An arginine set between two glycines in a loop marks one end of the site on this target, a GNAT family N-acetyltransferase from a Bacteroidota bacterium. From there the site runs along a helix and across a β-sheet. The binder was an 85-residue minibinder. All structures and outcomes described here were predicted by a model, and none was measured in an experiment.

Target sequence: MLSKFQNEEAIANQIMDNYLYFLLRSSSNLGYLSVKAEDQHLFISKVYVKADARGRGYGKTLIEKAISVAKEHNLHSLRLTVYKYNLDTIAAYEKMGFIKNREVVADIGNGYVMDDYEMIHLLD

Starting design: QSVEDLYNFYSKLLGEELAKKLFEEAYEEVKDTGDEEALKNAFMELAADKMNPKQIKATMEFRNLTFEELTEKELIEAVKEIRGQ

The predicted pose of the binder on its target:
């Protein structure tokens, strides 16, 4: 599953499918944000901070960019999914104003499921 | 940027009372195991949790952070570098 999002073809396919990528940098590349405008939400596909840049507030910076993009597209909420047992990540998103909206279960084959929370951040 | 520069900036941005509290919390987190870089990182992380959008923008300017839009080719290469691929 993760390898599909790491190759050039996966990124190119997302760009063709109207995903927007934003690069955060200083003297070097620090992280990126990938989003897609949906009917009611800005979907956050990826919030990624380079491993050696973590713990410096860049995650919050990327989410604030997502909020700005949502407002530019006249959208009033952000939407994301997170593995339901990733308690630290869920807590971080809740601290930023996201709430658990529903459980999303995907069959990933061979008797396994991906069990996520959909989280929504309502914007003013 | 020095610890002092960072503290002075955040003190002006967040107010002296909150900045001092967050700096003390950051210091307690790293005092036994970290160095000055660890202290700055802890302080920046704690401070980000307390900032509104206008304050986040001001921090980007102080730290020389930008968001760049890239061509598809440049973006693919940047993402690969960021992910370590």

The binder's third and fourth helices lay against that arginine, the target's R56, and the helix following it. A short binder strand paired with the target's backbone at L23 and R25, and the fifth helix covered the sheet around the target's Y21 and Y32. Each variant was compared with the working design, the best so far, and its substitutions were kept only if it improved on that design.

E72N left predicted affinity about the same. The glutamate, in the fifth helix, had rested against the target's A12 and I15, whereas the shorter asparagine found no steady partner. That contact seemed to be worth little.

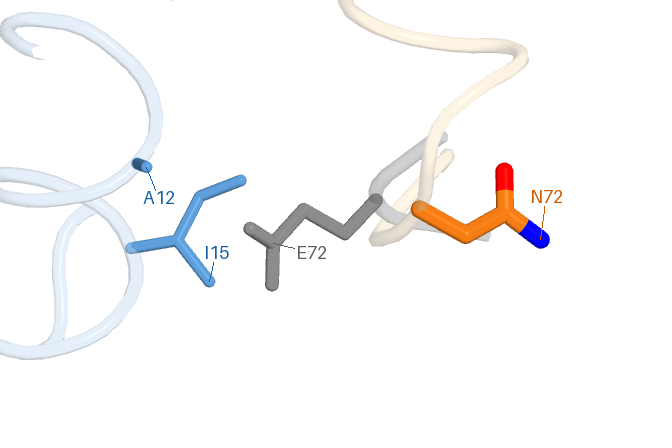
E72N beside the target's A12 and I15, with the old side chain gray, the new one orange and target residues blue. Only one of the repeated predictions is pictured each time, with dashes for its possible hydrogen bonds; the discussion ignores those that don't recur across predictions.

With F67N+Q85E, predicted affinity was lower. The binder's F67 had reached from its strand into a largely hydrophobic patch formed by the target's F22, L24, T61, L62 and K65, while Q85 had no stable contact. The variant could not be placed with confidence. Exchanging the ring for a small polar amide was the likelier cause, though the substitutions were not tested separately.

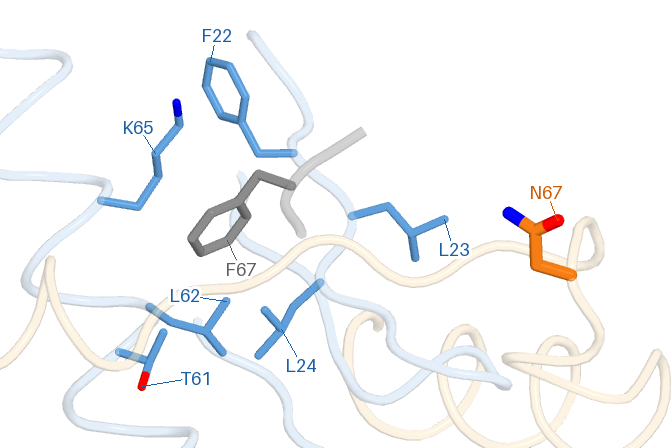
F67N, laid onto the earlier design's pose, near the target's F22, L24, T61, L62 and K65.

T66Q made no real difference to predicted affinity. Both residues hydrogen-bonded to the target's R25 backbone to backbone, a strand pairing that depends little on the side chain.

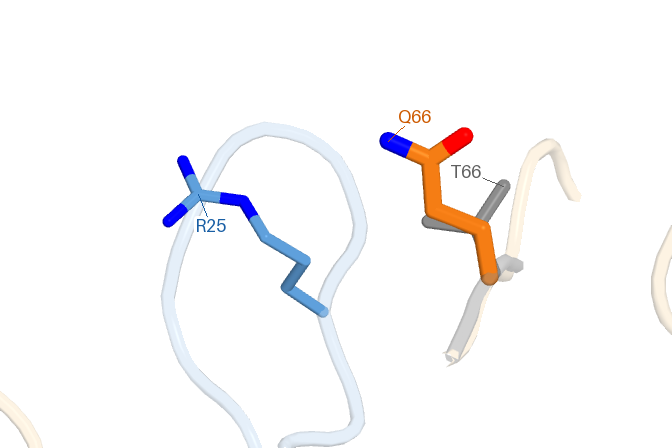
T66Q next to the target's R25.

Predicted affinity was far lower for V79Y. The valine, in the fifth helix, had fitted against the target's I11 and Y32, and with tyrosine the model found no reliable binding arrangement. The space was probably too tight for a large ring.

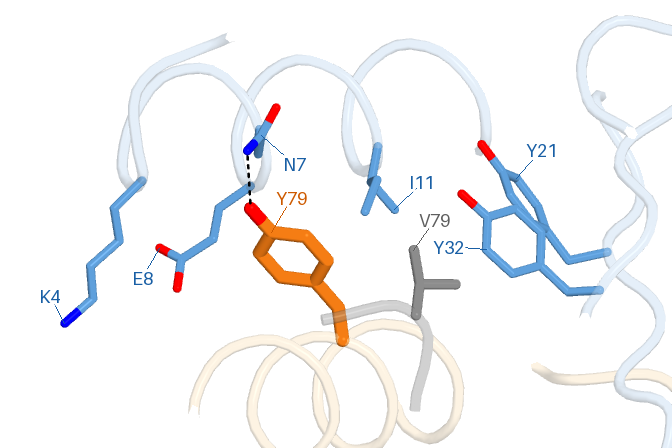
V79Y among the target's N7, E8, I11, Y21 and Y32.

A78R+Q85N lowered predicted affinity. The binder's A78 had touched the target's L23. Arginine instead brought a positive charge close to the target's R25, which lost its salt bridge to the binder's E68. Position 85 still had no steady contact, so repulsion at 78 was a plausible, though unisolated, explanation.

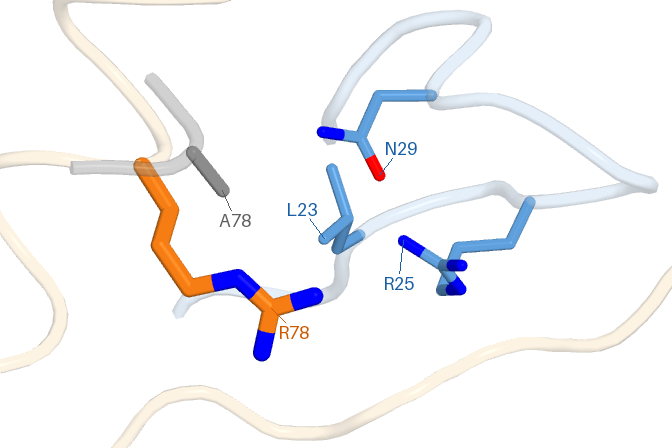
A78R near the target's L23, R25 and N29.

R63M gave a far higher predicted affinity and became the working design. The arginine, in the fourth helix, had hydrogen-bonded to the target's R56 backbone and to Y58, and had leaned on the Y58 ring. Methionine only grazed the target's S26, but the binder's A48 shifted onto the target's G57, and both A48 and M51 gained backbone hydrogen bonds to the target's K60. Removing a long, positive side chain from beside the target's own arginine may have let the binder settle more favorably, outweighing the lost bonds.

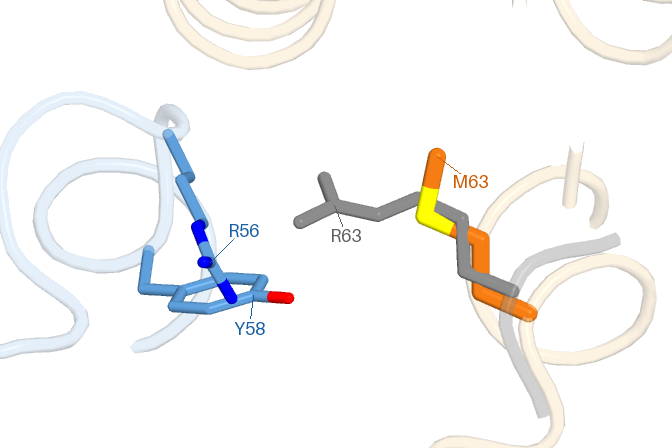
R63M beside the target's R56 and Y58.

After E45W, predicted affinity was essentially unchanged. The glutamate, in the third helix, had lain on the target's G55 and accepted hydrogen bonds from the backbone of R56 and G57. Tryptophan gave up those bonds and lay against both glycines, apparently an even trade.

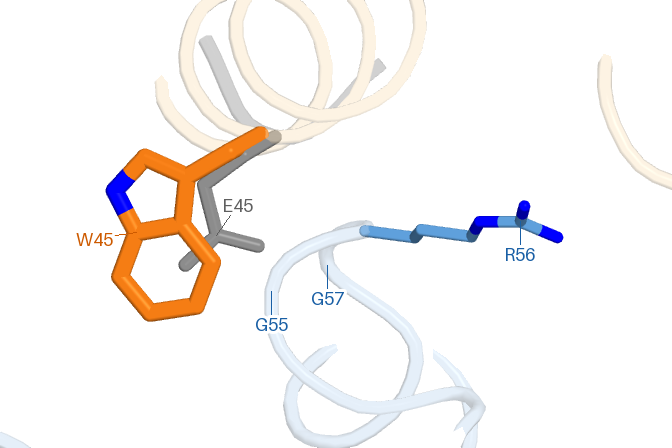
E45W at the target's G55, R56 and G57.

F67Y resulted in lower predicted affinity. Tyrosine kept the ring against the target's L24, L62 and K65, touched F22, and exchanged packing on T61 for a hydrogen bond to its backbone. One bond may not have repaid the cost of bringing a hydroxyl into this greasy patch, a reading consistent with the earlier asparagine.

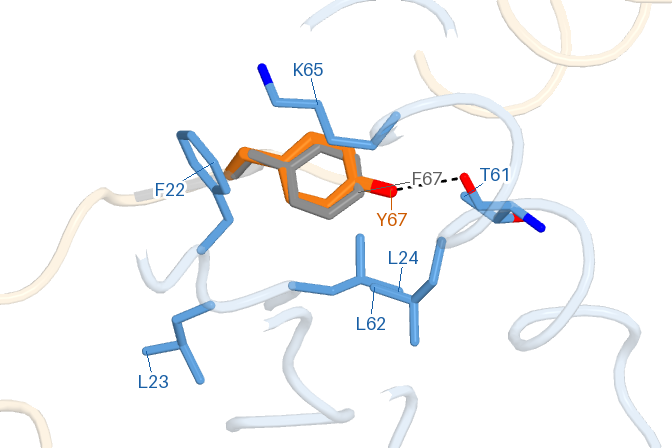
F67Y among the target's F22, L24, T61, L62 and K65.

For E72L+I82L, predicted affinity was lower. The binder's L72 added the target's I11 to the glutamate's former partners. L82 kept the isoleucine's contacts with the target's N29, G31, Y32, Y48 and K50, adding L30 and a backbone hydrogen bond to Y48. These contacts did not explain the decline, and neither substitution could be singled out.

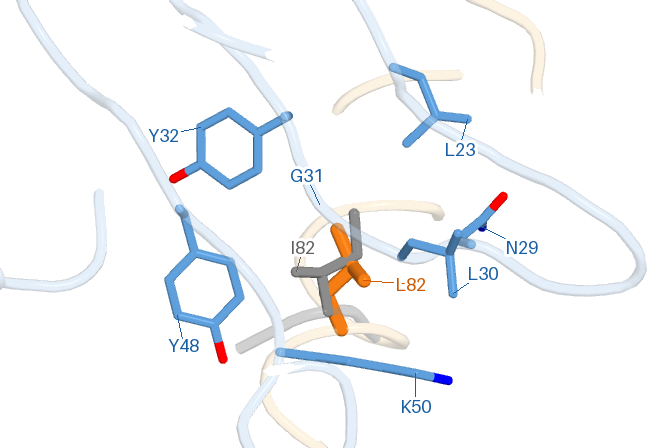
I82L against the target's N29, L30, G31, Y32, Y48 and K50.

E69I raised predicted affinity and was carried forward. This strand position lay on the target's F22 before and after, and the binder's F67 regained a contact with that ring which had lapsed with R63M. Isoleucine probably suited an aromatic neighbor better than a carboxylate did, and β-branched residues also favor strand geometry.

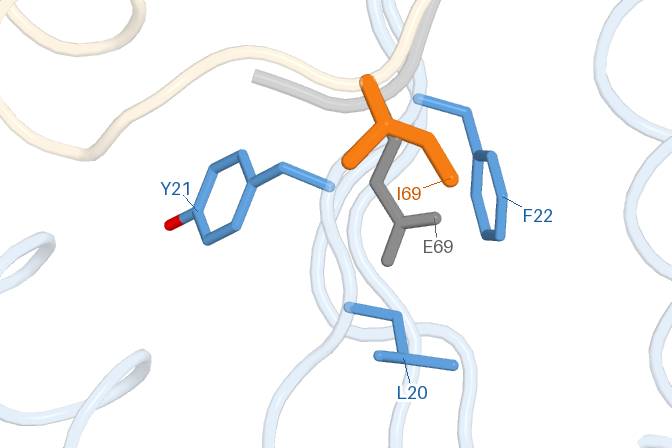
E69I beside the target's L20, Y21 and F22.

P53A+M63R came out with lower predicted affinity. Alanine at the start of the fourth helix kept little of the proline's contact with the target's E64. The restored arginine recovered its bonds to the target's R56 and Y58, and the binder's A48 slipped off the target's G57. This agreed with the earlier result at 63, although P53A may have contributed.

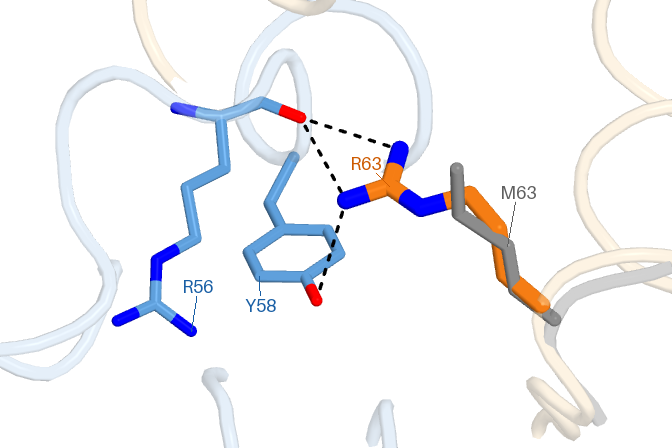
M63R near the target's R56 and Y58.

Predicted affinity held steady with E45D. The shorter acid still touched the target's G55 and bonded to the G57 backbone, but now merely rested against R56. The glutamate's full reach appeared unnecessary.

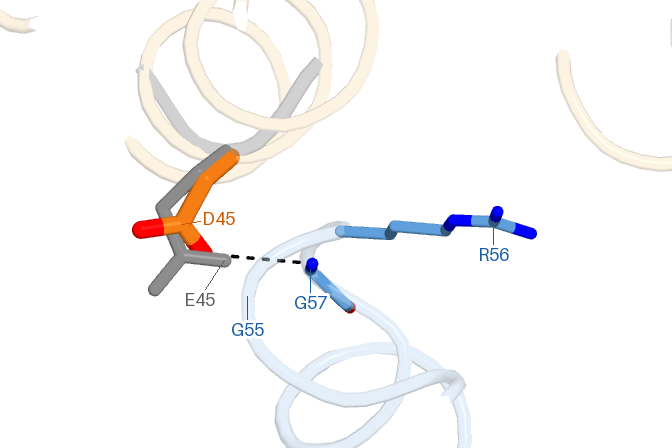
E45D at the target's G55, R56 and G57.

A42I had no appreciable effect on predicted affinity. Alanine and isoleucine alike only brushed the target's G55 from the third helix, so the added bulk had little to engage.

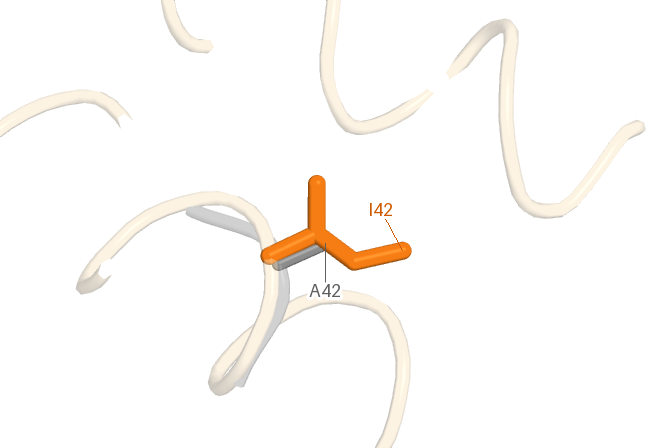
A42I, with no target residue close enough to be drawn.

N41Q+E45D left predicted affinity where it was. The binder's N41 had hydrogen-bonded to the target's R56, whereas glutamine bonded to the R54 backbone and lay along G55 and R56. The binder's D45 kept only the G55 contact. The loop seemed to accept several polar arrangements about equally.

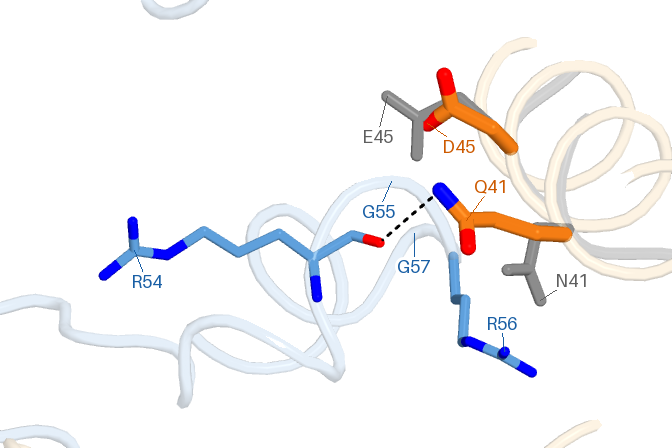
N41Q+E45D along the target's R54, G55, R56 and G57.

With L75E, predicted affinity fell. The leucine, in the fifth helix, had nestled against the target's I11, I15 and Y21, and glutamate held none of those contacts. A charged group was presumably a poor match for that hydrophobic surface, and a new salt bridge from the binder's E37 to the target's R56 did not compensate.

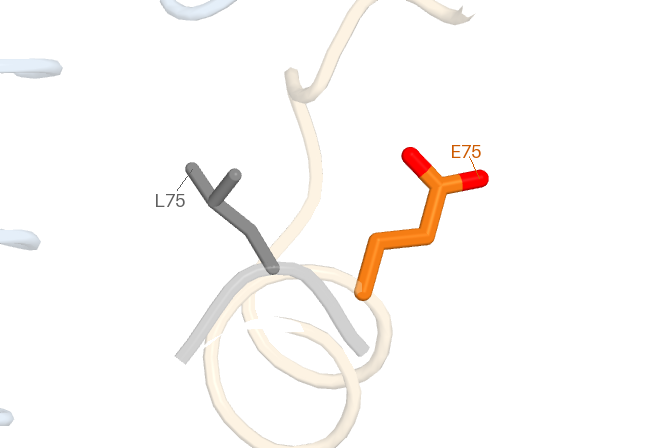
L75E, with the old binder laid onto the new pose and no target residue close enough to be drawn.

V79R made predicted affinity far lower. Arginine lost the valine's packing on the target's Y32 and only skimmed N7 and I11. Nearby, the binder's I76 left the target's I11, and the binder's K80 and E81 lost salt bridges to the target's E8 and K50. As with tyrosine, a large side chain seemed not to fit beneath this helix.

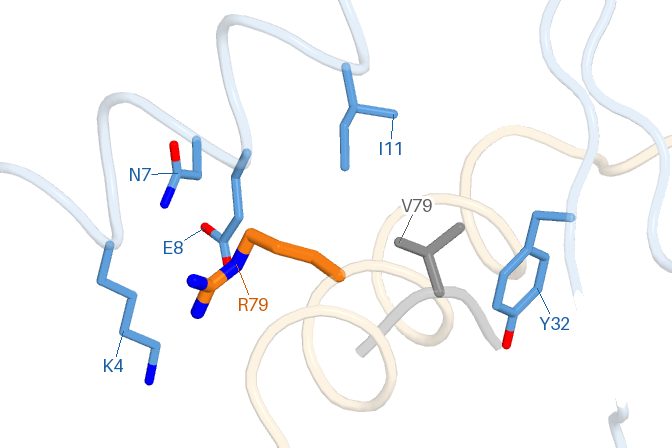
V79R near the target's N7, E8, I11 and Y32.

E45K+E81D yielded about the same predicted affinity. Lysine kept only the contact with the target's G55, while the binder's E37 picked up a salt bridge to the target's R56. Aspartate at 81 preserved the glutamate's hydrogen bond to the target's N29 and salt bridge to K50. Even a charge reversal at 45 was therefore tolerated in this pairing.

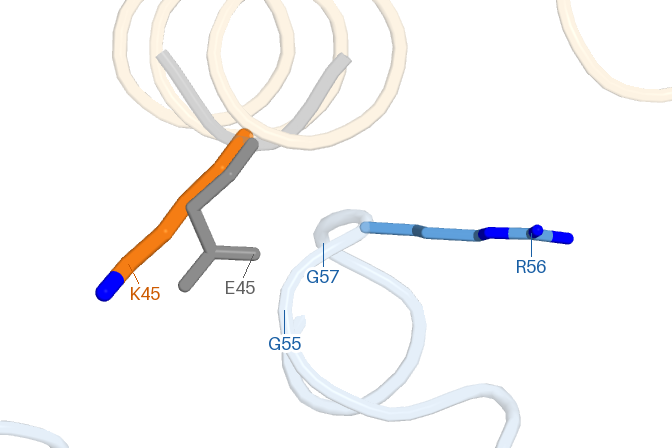
E45K at the target's G55, R56 and G57.

Predicted affinity was far lower with L75G. Glycine gave up the leucine's contacts with the target's I11, I15 and Y21, the binder shifted position, and its E68 lost the salt bridge to the target's R25. Taken with L75E, this suggested that hydrophobic bulk at 75 anchored the helix, though glycine may also have weakened the helix itself.

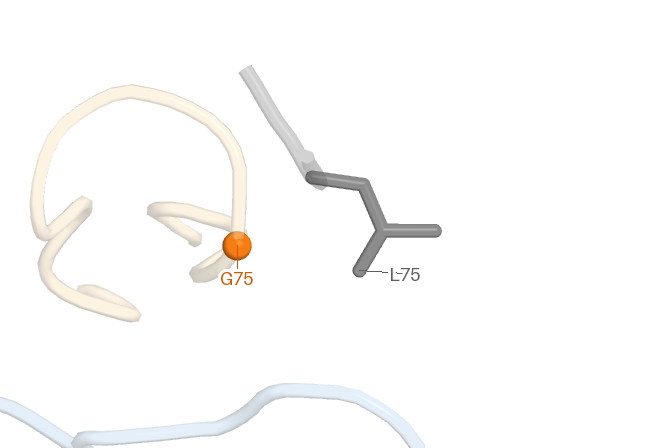
L75G, with the old binder laid onto the new pose and no nearby target residue to draw.

L70V+L75F produced higher predicted affinity, and both substitutions were kept. In the loop after the binder's strand, valine retained the leucine's contact with the target's L23 and added packing and a backbone hydrogen bond with Y21. Phenylalanine at 75 left the target's I11 and I15 and spread across Y21, L23, Y32, L33, S34 and K46. The ring plausibly covered the sheet better, but credit could not be divided. The backbone bond from position 70 had also appeared in three variants with lower predicted affinity, so it did not guarantee a gain.

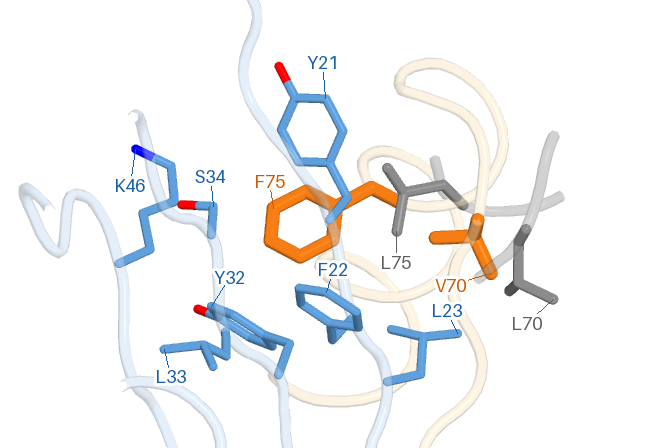
L70V+L75F against the target's Y21, L23, Y32, L33, S34 and K46.

The best design overall carried R63M+E69I+L70V+L75F. Its predicted affinity was far higher than the starting design's, and its interface was modelled with confidence.

Final design: QSVEDLYNFYSKLLGEELAKKLFEEAYEEVKDTGDEEALKNAFMELAADKMNPKQIKATMEFMNLTFEIVTEKEFIEAVKEIRGQ

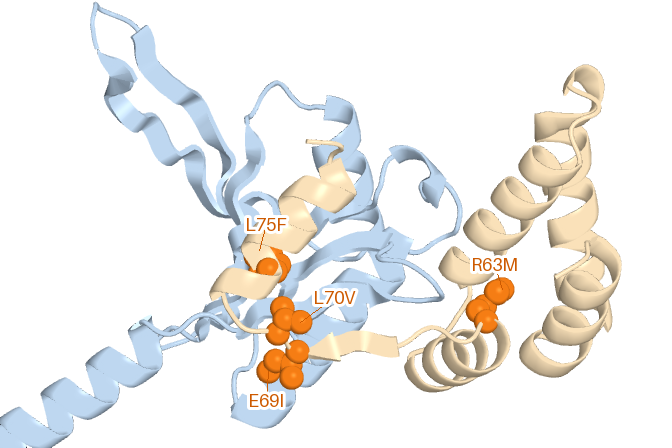
The whole final complex, with the target pale blue, the binder pale orange and side chains that differ from the start as orange spheres.

Against this target, the predictions favored a binder strand paired with the backbone at the target's Y21, L23 and R25, supported by well-fitted hydrophobic side chains. They favored phenylalanine at binder position 67 for the patch around the target's L24 and L62, isoleucine at 69 against the target's F22, and a large hydrophobic residue at 75, best as phenylalanine together with valine at 70. Position 79 called for a compact side chain such as valine against the target's Y32, and 63 did much better with uncharged methionine than with arginine. Alanine at 78 and isoleucine at 82 were worth keeping, on the weaker evidence of paired substitutions. Binder positions 41, 42, 45, 66, 72 and 81 offered some latitude. The predictions argued against polar groups at 67, glutamate or glycine at 75, bulk at 79, and arginine at 63 or 78, close to the target's own R56 and R25.